The target is a helicase-related protein from Acinetobacter baumannii.

Target sequence: VEGKPWFGNWESDCMSYNEIYDDSITHNKIAWTMALDRLKWNLNQGRYPALVVCKHIAHCENLCKFFKKKLDIKYNIACVHVNTHTKLRQQIMKDFREGKIDILVSTTIIARGKNFPKLRYLLNTASMDSQEKSIQFLGRLVRKDESKSKVYLDDLHYPGNYLSRHGNHRRKYYQDQGLKVIRLSKLWDKYPRHKPFQG

Starting binder sequence: MSPKAQAYKEWVKNSAKMLLELAQKTDDPQELREIFLAILYVIAETKKEVKGFPYMDELIELVDKYSSDSKEQVVNFLKDIIELLS

Co-folded model of the target and the binder:
Amino acid sequence: VEGKPWFGNWESDCMSYNEIYDDSITHNKIAWTMALDRLKWNLNQGRYPALVVCKHIAHCENLCKFFKKKLDIKYNIACVHVNTHTKLRQQIMKDFREGKIDILVSTTIIARGKNFPKLRYLLNTASMDSQEKSIQFLGRLVRKDESKSKVYLDDLHYPGNYLSRHGNHRRKYYQDQGLKVIRLSKLWDKYPRHKPFQG
Amino acid sequence: MSPKAQAYKEWVKNSAKMLLELAQKTDDPQELREIFLAILYVIAETKKEVKGFPYMDELIELVDKYSSDSKEQVVNFLKDIIELLS
Repeated sequence: VEGKPWFGNWESDCMSYNEIYDDSITHNKIAWTMALDRLKWNLNQGRYPALVVCKHIAHCENLCKFFKKKLDIKYNIACVHVNTHTKLRQQIMKDFREGKIDILVSTTIIARGKNFPKLRYLLNTASMDSQEKSIQFLGRLVRKDESKSKVYLDDLHYPGNYLSRHGNHRRKYYQDQGLKVIRLSKLWDKYPRHKPFQG
Repeated sequence: MSPKAQAYKEWVKNSAKMLLELAQKTDDPQELREIFLAILYVIAETKKEVKGFPYMDELIELVDKYSSDSKEQVVNFLKDIIELLS
């Protein structure tokens, strides 16, 4: 098992992917803050409309509420997922395509939508494996030959079992699609650090 | 407190000290954002690796209190982490 096989090994072997996901992402305010920080930087660069992708409805709702609380009120923020009433979801999607919504927080139902010609920024907060159709759809949204406008992509890479491996697979997928992948952790490369129990 | 929890407490504190030195030497907004994200990563790793880490509720309150919007915010965040873990 990848990760930290110290004194929690037998519990680690029993924890489900969904339990790890919920603890590390869906209900983790630290992860929400990382997403917010990346979003704010890109918004300050004028990169909107922005699409923020989540895997779970609860994460989508948590993150949308968190963004509304923390971001400048001037930004029009909306949330869509499978439980959003169909007529409302269709209107939100239309408004986003037309640039009337600055920030859309959505589950992977976004993959059922058409092209988003005004999209400037894509933030993937979902820790999906690269084989999932939703990741492949997101990769096509940002490729230059699929869009006339340049689209910036941030993909959050989470530590720990399953999540880190899935992040590595997504990075390879993006590289195979011809995207230039730049790691944000350049500072750590310059100033090495030692995590406990790994030397 | 367990030996694992003690080791992670020191790791968070020492990481915050190193990052504070870097934060005090720069005015570059991008470097300050990278420093902010770096300490968030250390806290997140600690949360994942040490169940019931004694300082986690207080650390999360500090995460919610601060941002990377200014040098002052990043510096004060790191200082408060160091004080909490001292």

All structures, and all verdicts on whether an edit strengthens, weakens or maintains binding, are computed rather than measured.

The first variant is Leu19→Lys/Glu34→Lys/Leu37→Met/Glu49→His. In the starting binder, Leu19 of helix 1 grazes target Leu187. On helix 2, Glu34 rests against that same leucine, Leu37 lies on target Met34 and Asp37, and Glu49 just reaches target Lys195. Computed binding goes down sharply, and the starting design remains the parent sequence. The variant cannot be placed reliably on the target, so its contacts are unknown. Added positive charge may suit this lysine- and arginine-rich surface poorly, but no single edit can be blamed.

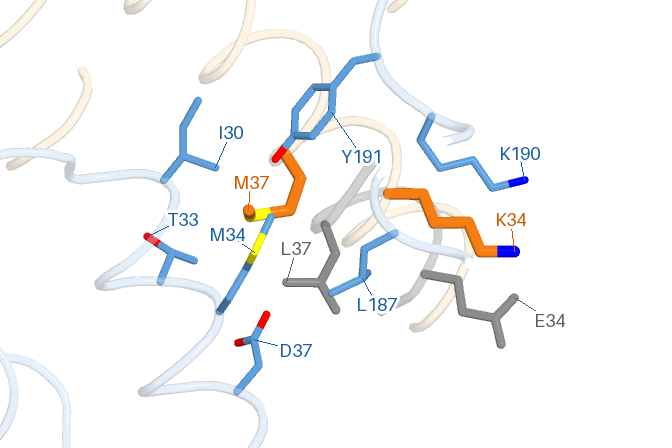
Leu37→Met and Glu34→Lys near target Met34, Asp37 and Leu187, with old side chains in gray, new ones in orange and target residues in blue. The close-ups each come from a single predicted structure, whose polar contacts are dashed; the text follows the consensus of the predictions, so the two can differ.

Asp64→Tyr replaces a helix 3 carboxylate that forms salt bridges with target Lys29 and Lys70. This variant scores far below the parent sequence. The tyrosine lies against target Lys29, Phe66 and Lys69, and the backbone hydrogen bond to Lys70 survives, but both salt bridges are gone. Extra packing apparently cannot replace a negative charge between two lysines.

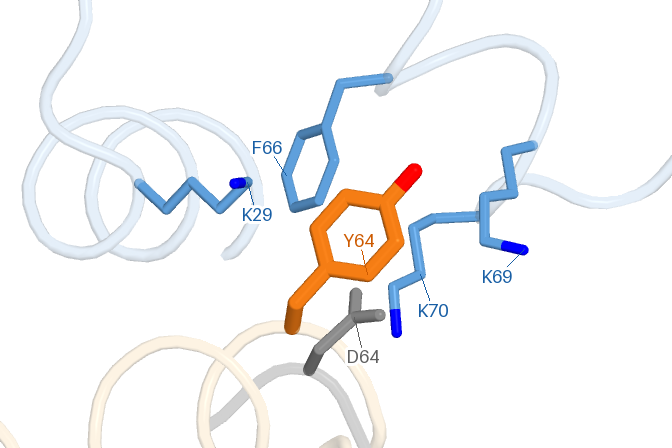
Asp64→Tyr beside target Lys29, Phe66, Lys69 and Lys70.

Leu40→Ala shortens a side chain in the middle of helix 2 that sits against target Ile30, Thr33 and Met34. The predicted effect is strongly negative, and no dependable bound structure emerges. A methyl group probably cannot cover this largely nonpolar patch as leucine does.

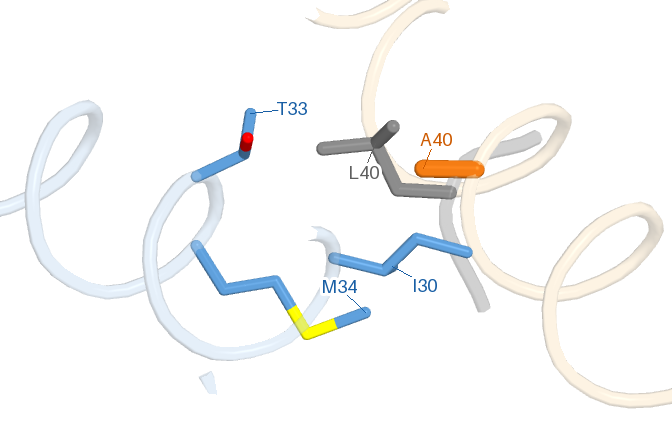
Leu40→Ala facing target Ile30, Thr33 and Met34.

One helical turn earlier, Leu37→Lys changes the binder residue that touches target Met34 and Asp37. The variant underperforms in silico. The lysine loses that packing and comes close to target Arg38, while binder Lys4 loses contact with target Phe197. Repulsion from the arginine, added to the lost packing, is a likely cause. A nearby aspartate does not guarantee that a lysine will find a salt bridge.

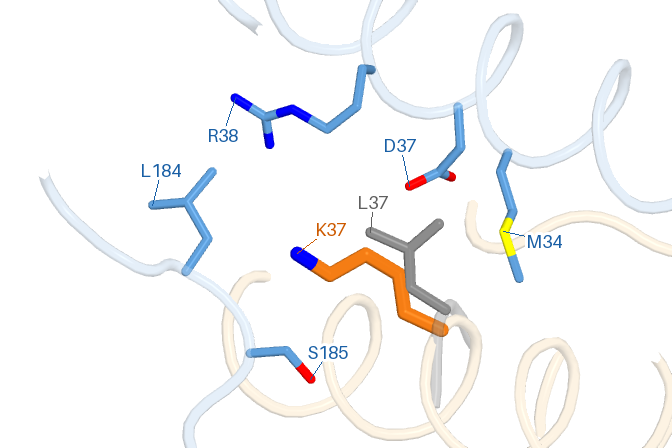
Leu37→Lys with target Met34, Asp37 and Arg38.

Ser67→Glu alters a binder loop residue that only brushes target Lys40. Computed binding goes down. The glutamate does form a salt bridge with that lysine, so the contacts do not explain the result. In general, an exposed ion pair may return too little to pay for displacing water and restricting a flexible side chain.

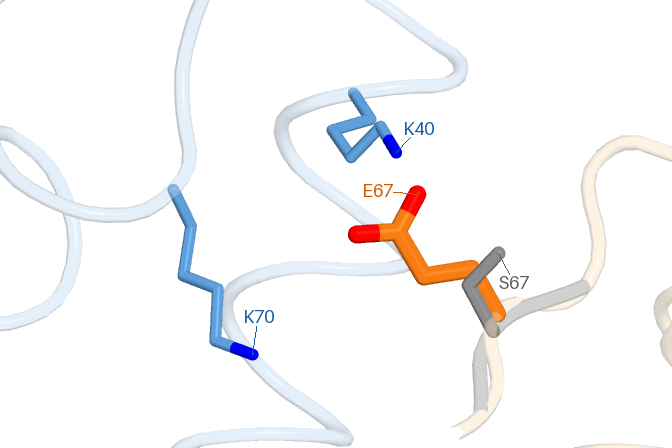
Ser67→Glu near target Lys40 and Lys70.

Trp11→Tyr/Phe36→Arg/Lys47→Tyr/Asp64→Glu spans three helices. Binder Trp11 hydrogen-bonds to the backbone of target His194 and leans on Lys195 and Pro196. Binder Phe36 covers target Thr33 and Asp37, Lys47 pairs with target Asp23, and Asp64 bridges target Lys29 and Lys70. The combination scores below the parent sequence.

Tyr11 now runs along target Arg193 to Pro196, Tyr47 turns to target His27 and Asn28, and Glu64 keeps only the bridge to target Lys70. Arg36 pairs with target Asp37, while binder Arg33 loses its bonds to that residue. The two arginines may compete for one carboxylate, though the edits' effects cannot be separated here.

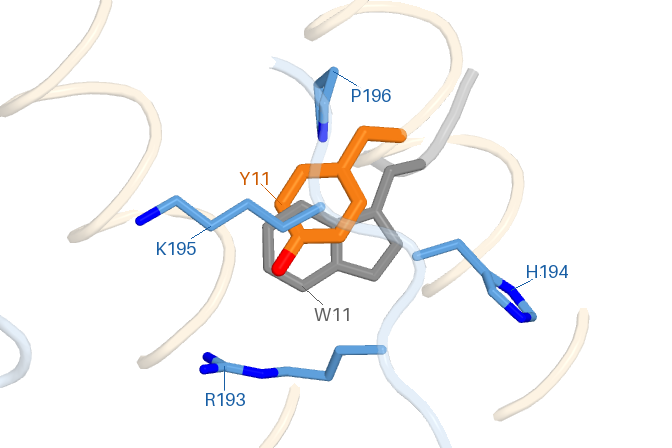
Trp11→Tyr alongside target Arg193, His194, Lys195 and Pro196.

Leu22→Gln puts a polar side chain where helix 1 meets target Tyr191. The score is essentially unchanged, and the edit is not carried forward. Glutamine still lies against the ring, which suggests that this contact does not require a strongly hydrophobic residue.

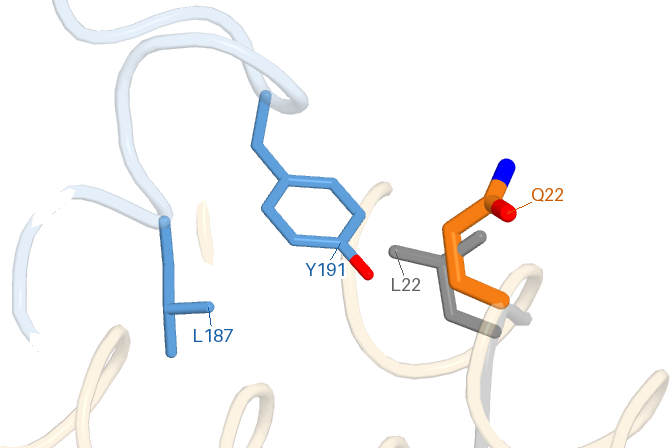
Leu22→Gln next to target Leu187 and Tyr191.

In Lys4→Tyr/Leu37→Trp/Glu45→Asp/Ser68→Asn, the original Lys4 touches target Phe197, and Leu37 touches target Met34 and Asp37. Binder Glu45 meets target Pro159 and pairs with Lys195, while binder Ser68 hydrogen-bonds to target Asp37. The predicted effect is neutral, so the parent sequence stays. Tyr4 and Asn68 keep the old partners, and Asp45 keeps the salt bridge but not the proline contact. Trp37 lies on target Met34 and Arg38 and hydrogen-bonds to target Asp37, whose bonds to binder Arg33 are lost. Gains and losses may cancel.

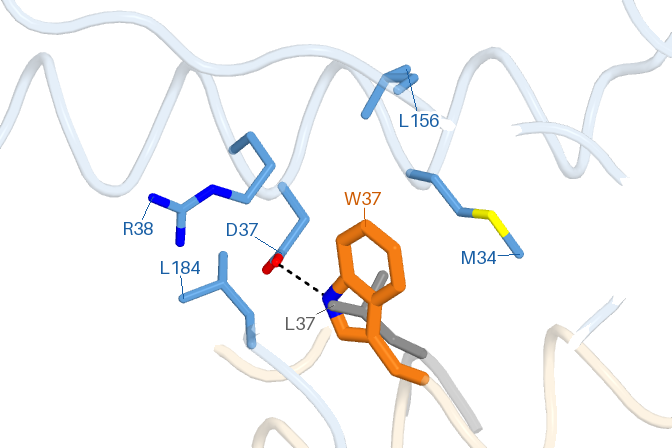
Leu37→Trp among target Met34, Asp37, Arg38, Leu156 and Leu184.

Leu40→Phe/Tyr41→Trp/Lys47→Arg/Asp64→Arg enlarges four binder side chains. Leu40 occupies the target's Ile30, Thr33 and Met34 patch, Tyr41 touches target Pro159, Lys47 pairs with target Asp23, and Asp64 with target Lys29 and Lys70. The variant is far inferior by the score, and its placement is too uncertain to read contacts from. Reversing the charge between two lysines is a plausible cause, consistent with Asp64→Tyr, although the larger rings could also crowd the interface.

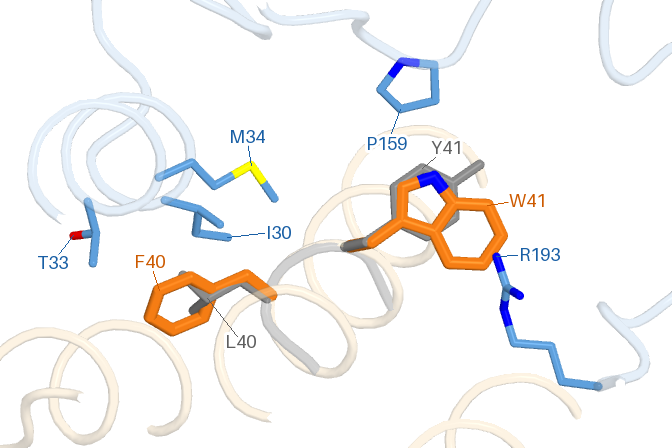
Tyr41→Trp and Leu40→Phe, overlaid on the parent's pose, near target Ile30, Thr33, Met34 and Pro159.

Leu22→Arg/Ala38→Ile/Ile43→Glu/Asp64→Glu changes the binder's contacts with target Tyr191, Trp188, Ile30 and the Lys29 and Lys70 pair, respectively. Computed binding drops steeply. Arg22 stays on target Tyr191 but approaches the like charge of Lys190, and Ile38 adds contact with target Leu187. Glu43 hardly reaches target Ile30, while Glu64 bridges only to target Lys29. Repulsion, a carboxylate facing a nonpolar side chain and a lost salt bridge could each contribute.

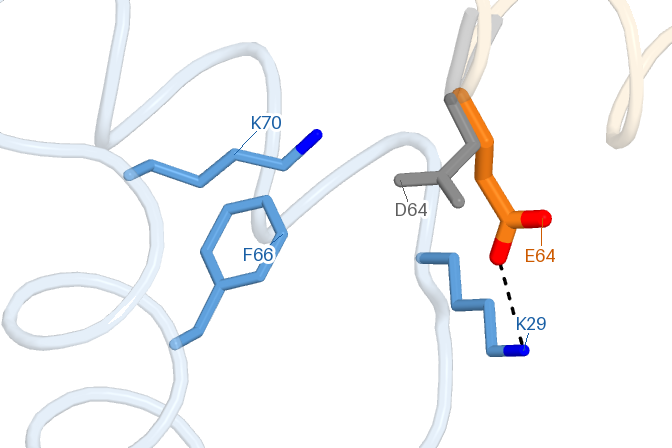
Asp64→Glu with target Lys29, Phe66 and Lys70.

Trp11→Tyr now appears alone, replacing the helix 1 indole that bonds to the backbone of target His194 and rests on Lys195 and Pro196. It outperforms the starting design in silico and becomes the parent sequence. The tyrosine hydrogen-bonds to target Arg193 and contacts the whole stretch through Pro196. Binder Glu45 also gains a salt bridge to that arginine, Tyr41 reaches target Met34, and Lys47 reaches target Asn28. The smaller ring and its hydroxyl may help bring the arginine into the interface. In the earlier combination, the accompanying edits evidently masked this benefit.

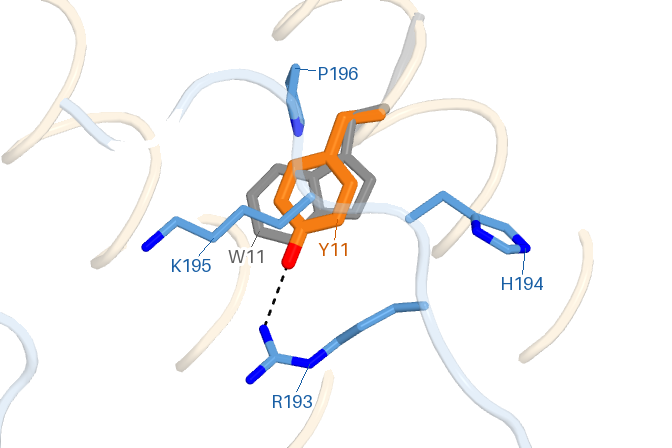
Trp11→Tyr and the target loop from Arg193 to Pro196.

Next comes Tyr8→Trp/Glu34→Trp/Lys47→His/Lys48→Ala. In the current parent, Tyr8 of helix 1 lies on target Lys195 and Pro196 and hydrogen-bonds to the proline's backbone. Glu34 touches target Leu184, Lys47 bonds to target Asp23 and touches Asn28, and Lys48 meets target Gly160. The predicted effect is positive, and all four edits pass into the parent sequence.

Trp8 keeps the packing without the hydrogen bond, His47 rests on target Asp23 without a salt bridge, and Trp34 and Ala48 only skim the target. Binder Glu49 gains contact with target Gln198, while helix 1 loses contacts with target Phe197 and Trp188. These changes offer no clear explanation. Removing two lysines may help near a basic surface, but no edit can be credited individually.

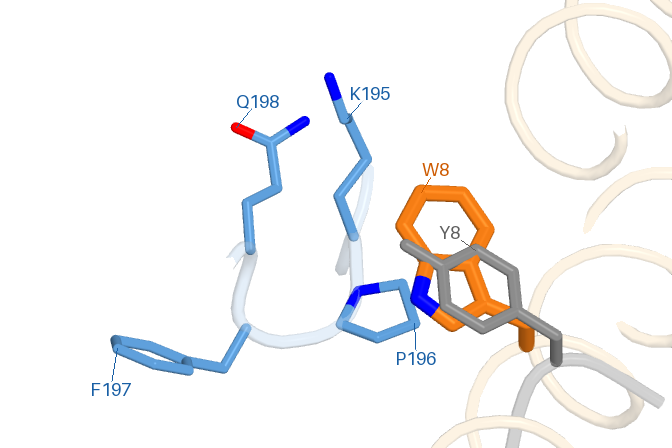
Tyr8→Trp beside target Lys195, Pro196, Phe197 and Gln198.

Tyr11→Glu/Leu40→Gln/Ala44→Ile/Glu45→Asp replaces the tyrosine bonded to target Arg193 and the leucine on target Ile30, Thr33 and Met34. Binder Ala44 and Glu45 both touch target Pro159, and Glu45 also pairs with target Arg193 and Lys195. The variant scores far below the parent sequence and yields no trustworthy complex. Given Leu40→Ala, losing the leucine is a reasonable suspect, though any of the other edits may add to the damage.

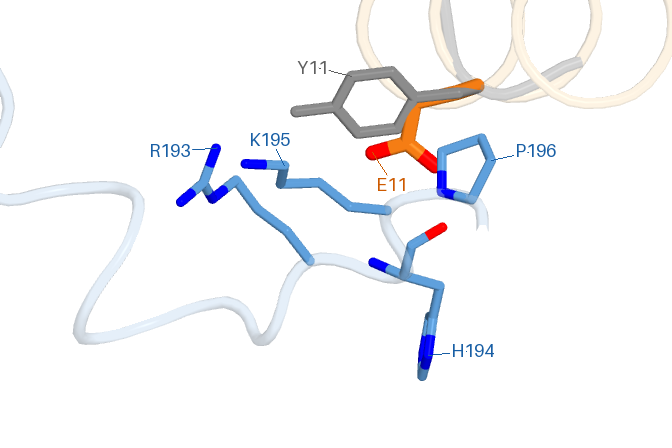
Tyr11→Glu, overlaid on the parent's pose, with target Arg193 to Pro196.

In Met18→His/Ala38→Lys/Ala44→Ser/Asp69→Glu, the first three binder positions touch target Tyr191, Trp188 and Pro159, respectively, and loop residue Asp69 pairs with target Lys40. Computed binding holds roughly level, and the edits are not kept. Ser44 and Glu69 preserve their contacts, His18 has no stable partner, and Lys38 only grazes the tryptophan. Binder Glu45 also loses its bridge to target Arg193. The lost contacts appear either modest in value or compensated.

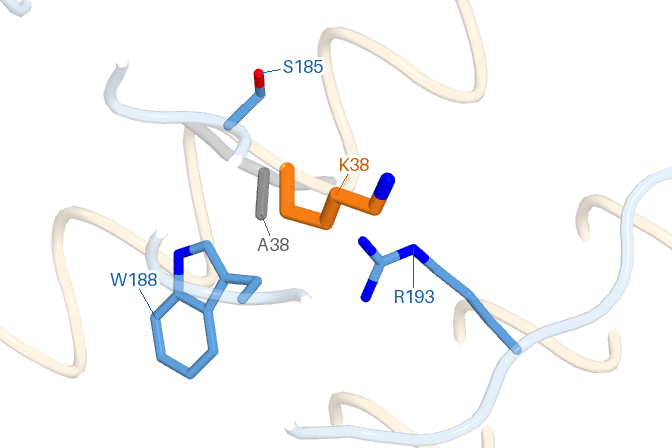
Ala38→Lys near target Ser185, Trp188 and Arg193.

Ala38→Pro places a proline in helix 2, where alanine meets target Trp188. It scores about even with the parent sequence, which is retained. Proline keeps the tryptophan contact, although binder Leu40 slips away from target Ile30. Proline usually strains a helix, and its nonpolar ring may offset that cost here.

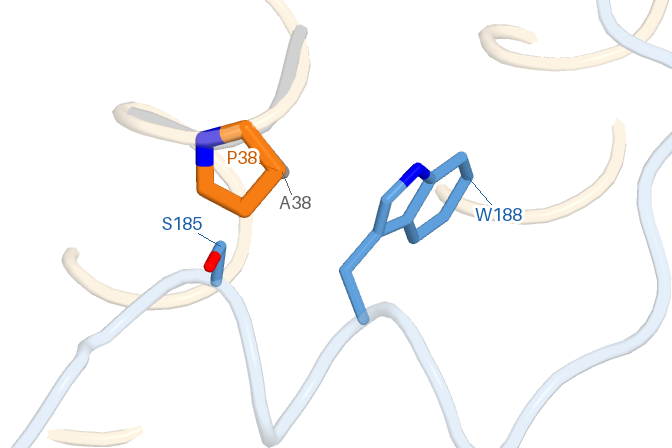
Ala38→Pro with target Ser185 and Trp188.

Tyr11→Asp/Gln30→Phe/Phe36→Tyr/Glu49→Tyr changes the tyrosine on the target's Arg193 to Pro196 loop and three helix 2 residues. Gln30 brushes target Trp41, Phe36 covers target Thr33 and Asp37, and Glu49 touches target Gln198. The predicted effect is negligible, and the parent sequence stands. Asp11 forms a salt bridge with target Arg193 and still meets Pro196. Phe30 settles on target Trp41, Tyr36 retains only target Asp37, and Tyr49 moves to target Pro159 and Gly160, hydrogen-bonding to the glycine's backbone. The new contacts may balance packing lost elsewhere, including that of binder Leu37 on target Met34 and binder Leu40 on target Ile30.

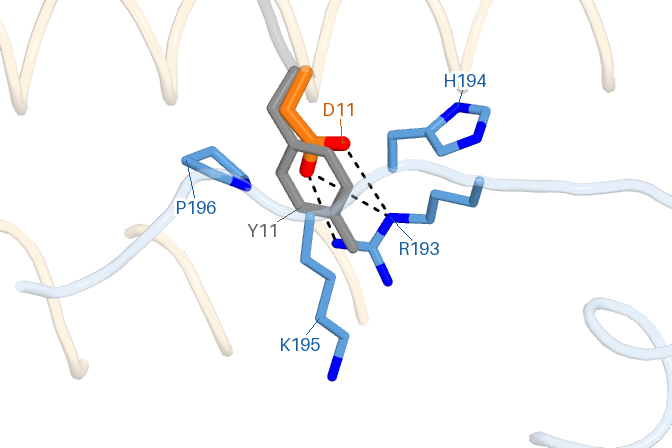
Tyr11→Asp alongside target Arg193, His194, Lys195 and Pro196.

Leu22→Ile moves the branch point of the side chain lying on target Tyr191. The variant matches the parent sequence in silico and is not adopted. Isoleucine keeps the contact, as glutamine does, so the exact shape seems to matter little here.

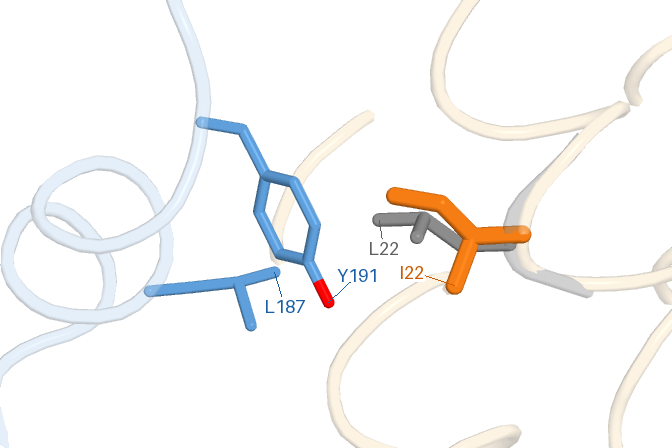
Leu22→Ile beside target Leu187 and Tyr191.

Tyr41→Gly removes a helix 2 ring that contacts target Pro159 and Trp188. Computed binding stays about the same, leaving the parent sequence in place. Glycine makes only a glancing contact with target Met34, but binder Met18 and Leu19 now reach target Trp188, and binder Ala48 reaches target Pro159. These residues may make up for the missing ring, so a large interface side chain is not necessarily an essential one.

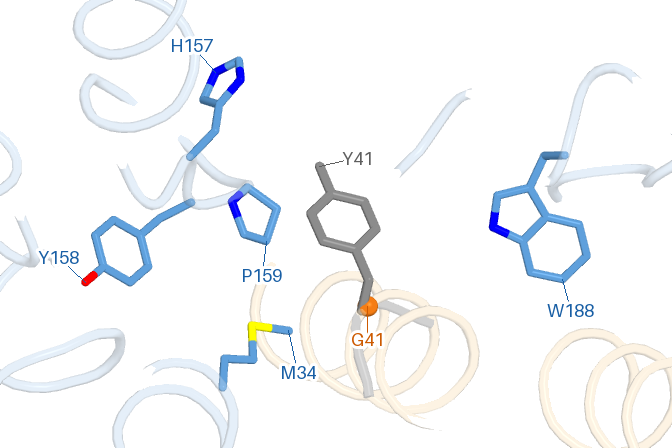
Tyr41→Gly among target Met34, His157, Tyr158, Pro159 and Trp188.

The best design overall carries Tyr8→Trp/Trp11→Tyr/Glu34→Trp/Lys47→His/Lys48→Ala. It scores far above the starting binder, and its interface is predicted with confidence.

Final binder sequence: MSPKAQAWKEYVKNSAKMLLELAQKTDDPQELRWIFLAILYVIAETHAEVKGFPYMDELIELVDKYSSDSKEQVVNFLKDIIELLS

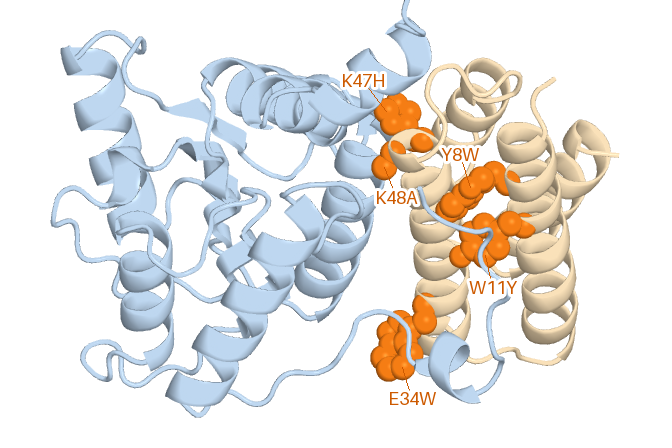
The whole final complex, with the target in pale blue, the binder in pale orange and side chains that differ from the start as orange spheres.

The predictions favor a binder that lays a nonpolar face of helix 2, made of Phe36, Leu37, Leu40 and Ile43, across target Ile30, Thr33, Met34 and Asp37. Single edits point most strongly to leucine at binder position 40 and to aspartate at 64, which pairs with both target Lys29 and Lys70. Glutamate at 64, seen only in combinations, bridges just one lysine at a time. Along the target's Arg193 to Pro196 loop, tyrosine is favored over tryptophan at binder position 11, accompanied by an aromatic residue at 8 and a carboxylate at 45. Binder Trp8, Trp34, His47 and Ala48 are supported only as a group.

Binder positions 22, 38 and 41 look more forgiving, since each accepts a substantial single edit with little computed effect. The predictions argue against shrinking binder Leu40, removing the negative charge at 64, placing lysine at 37 beside target Arg38, or putting glutamate at 67. Less directly, they discourage polar or charged residues at 36, 40 and 43, where the best-scoring design keeps hydrophobic side chains against the target.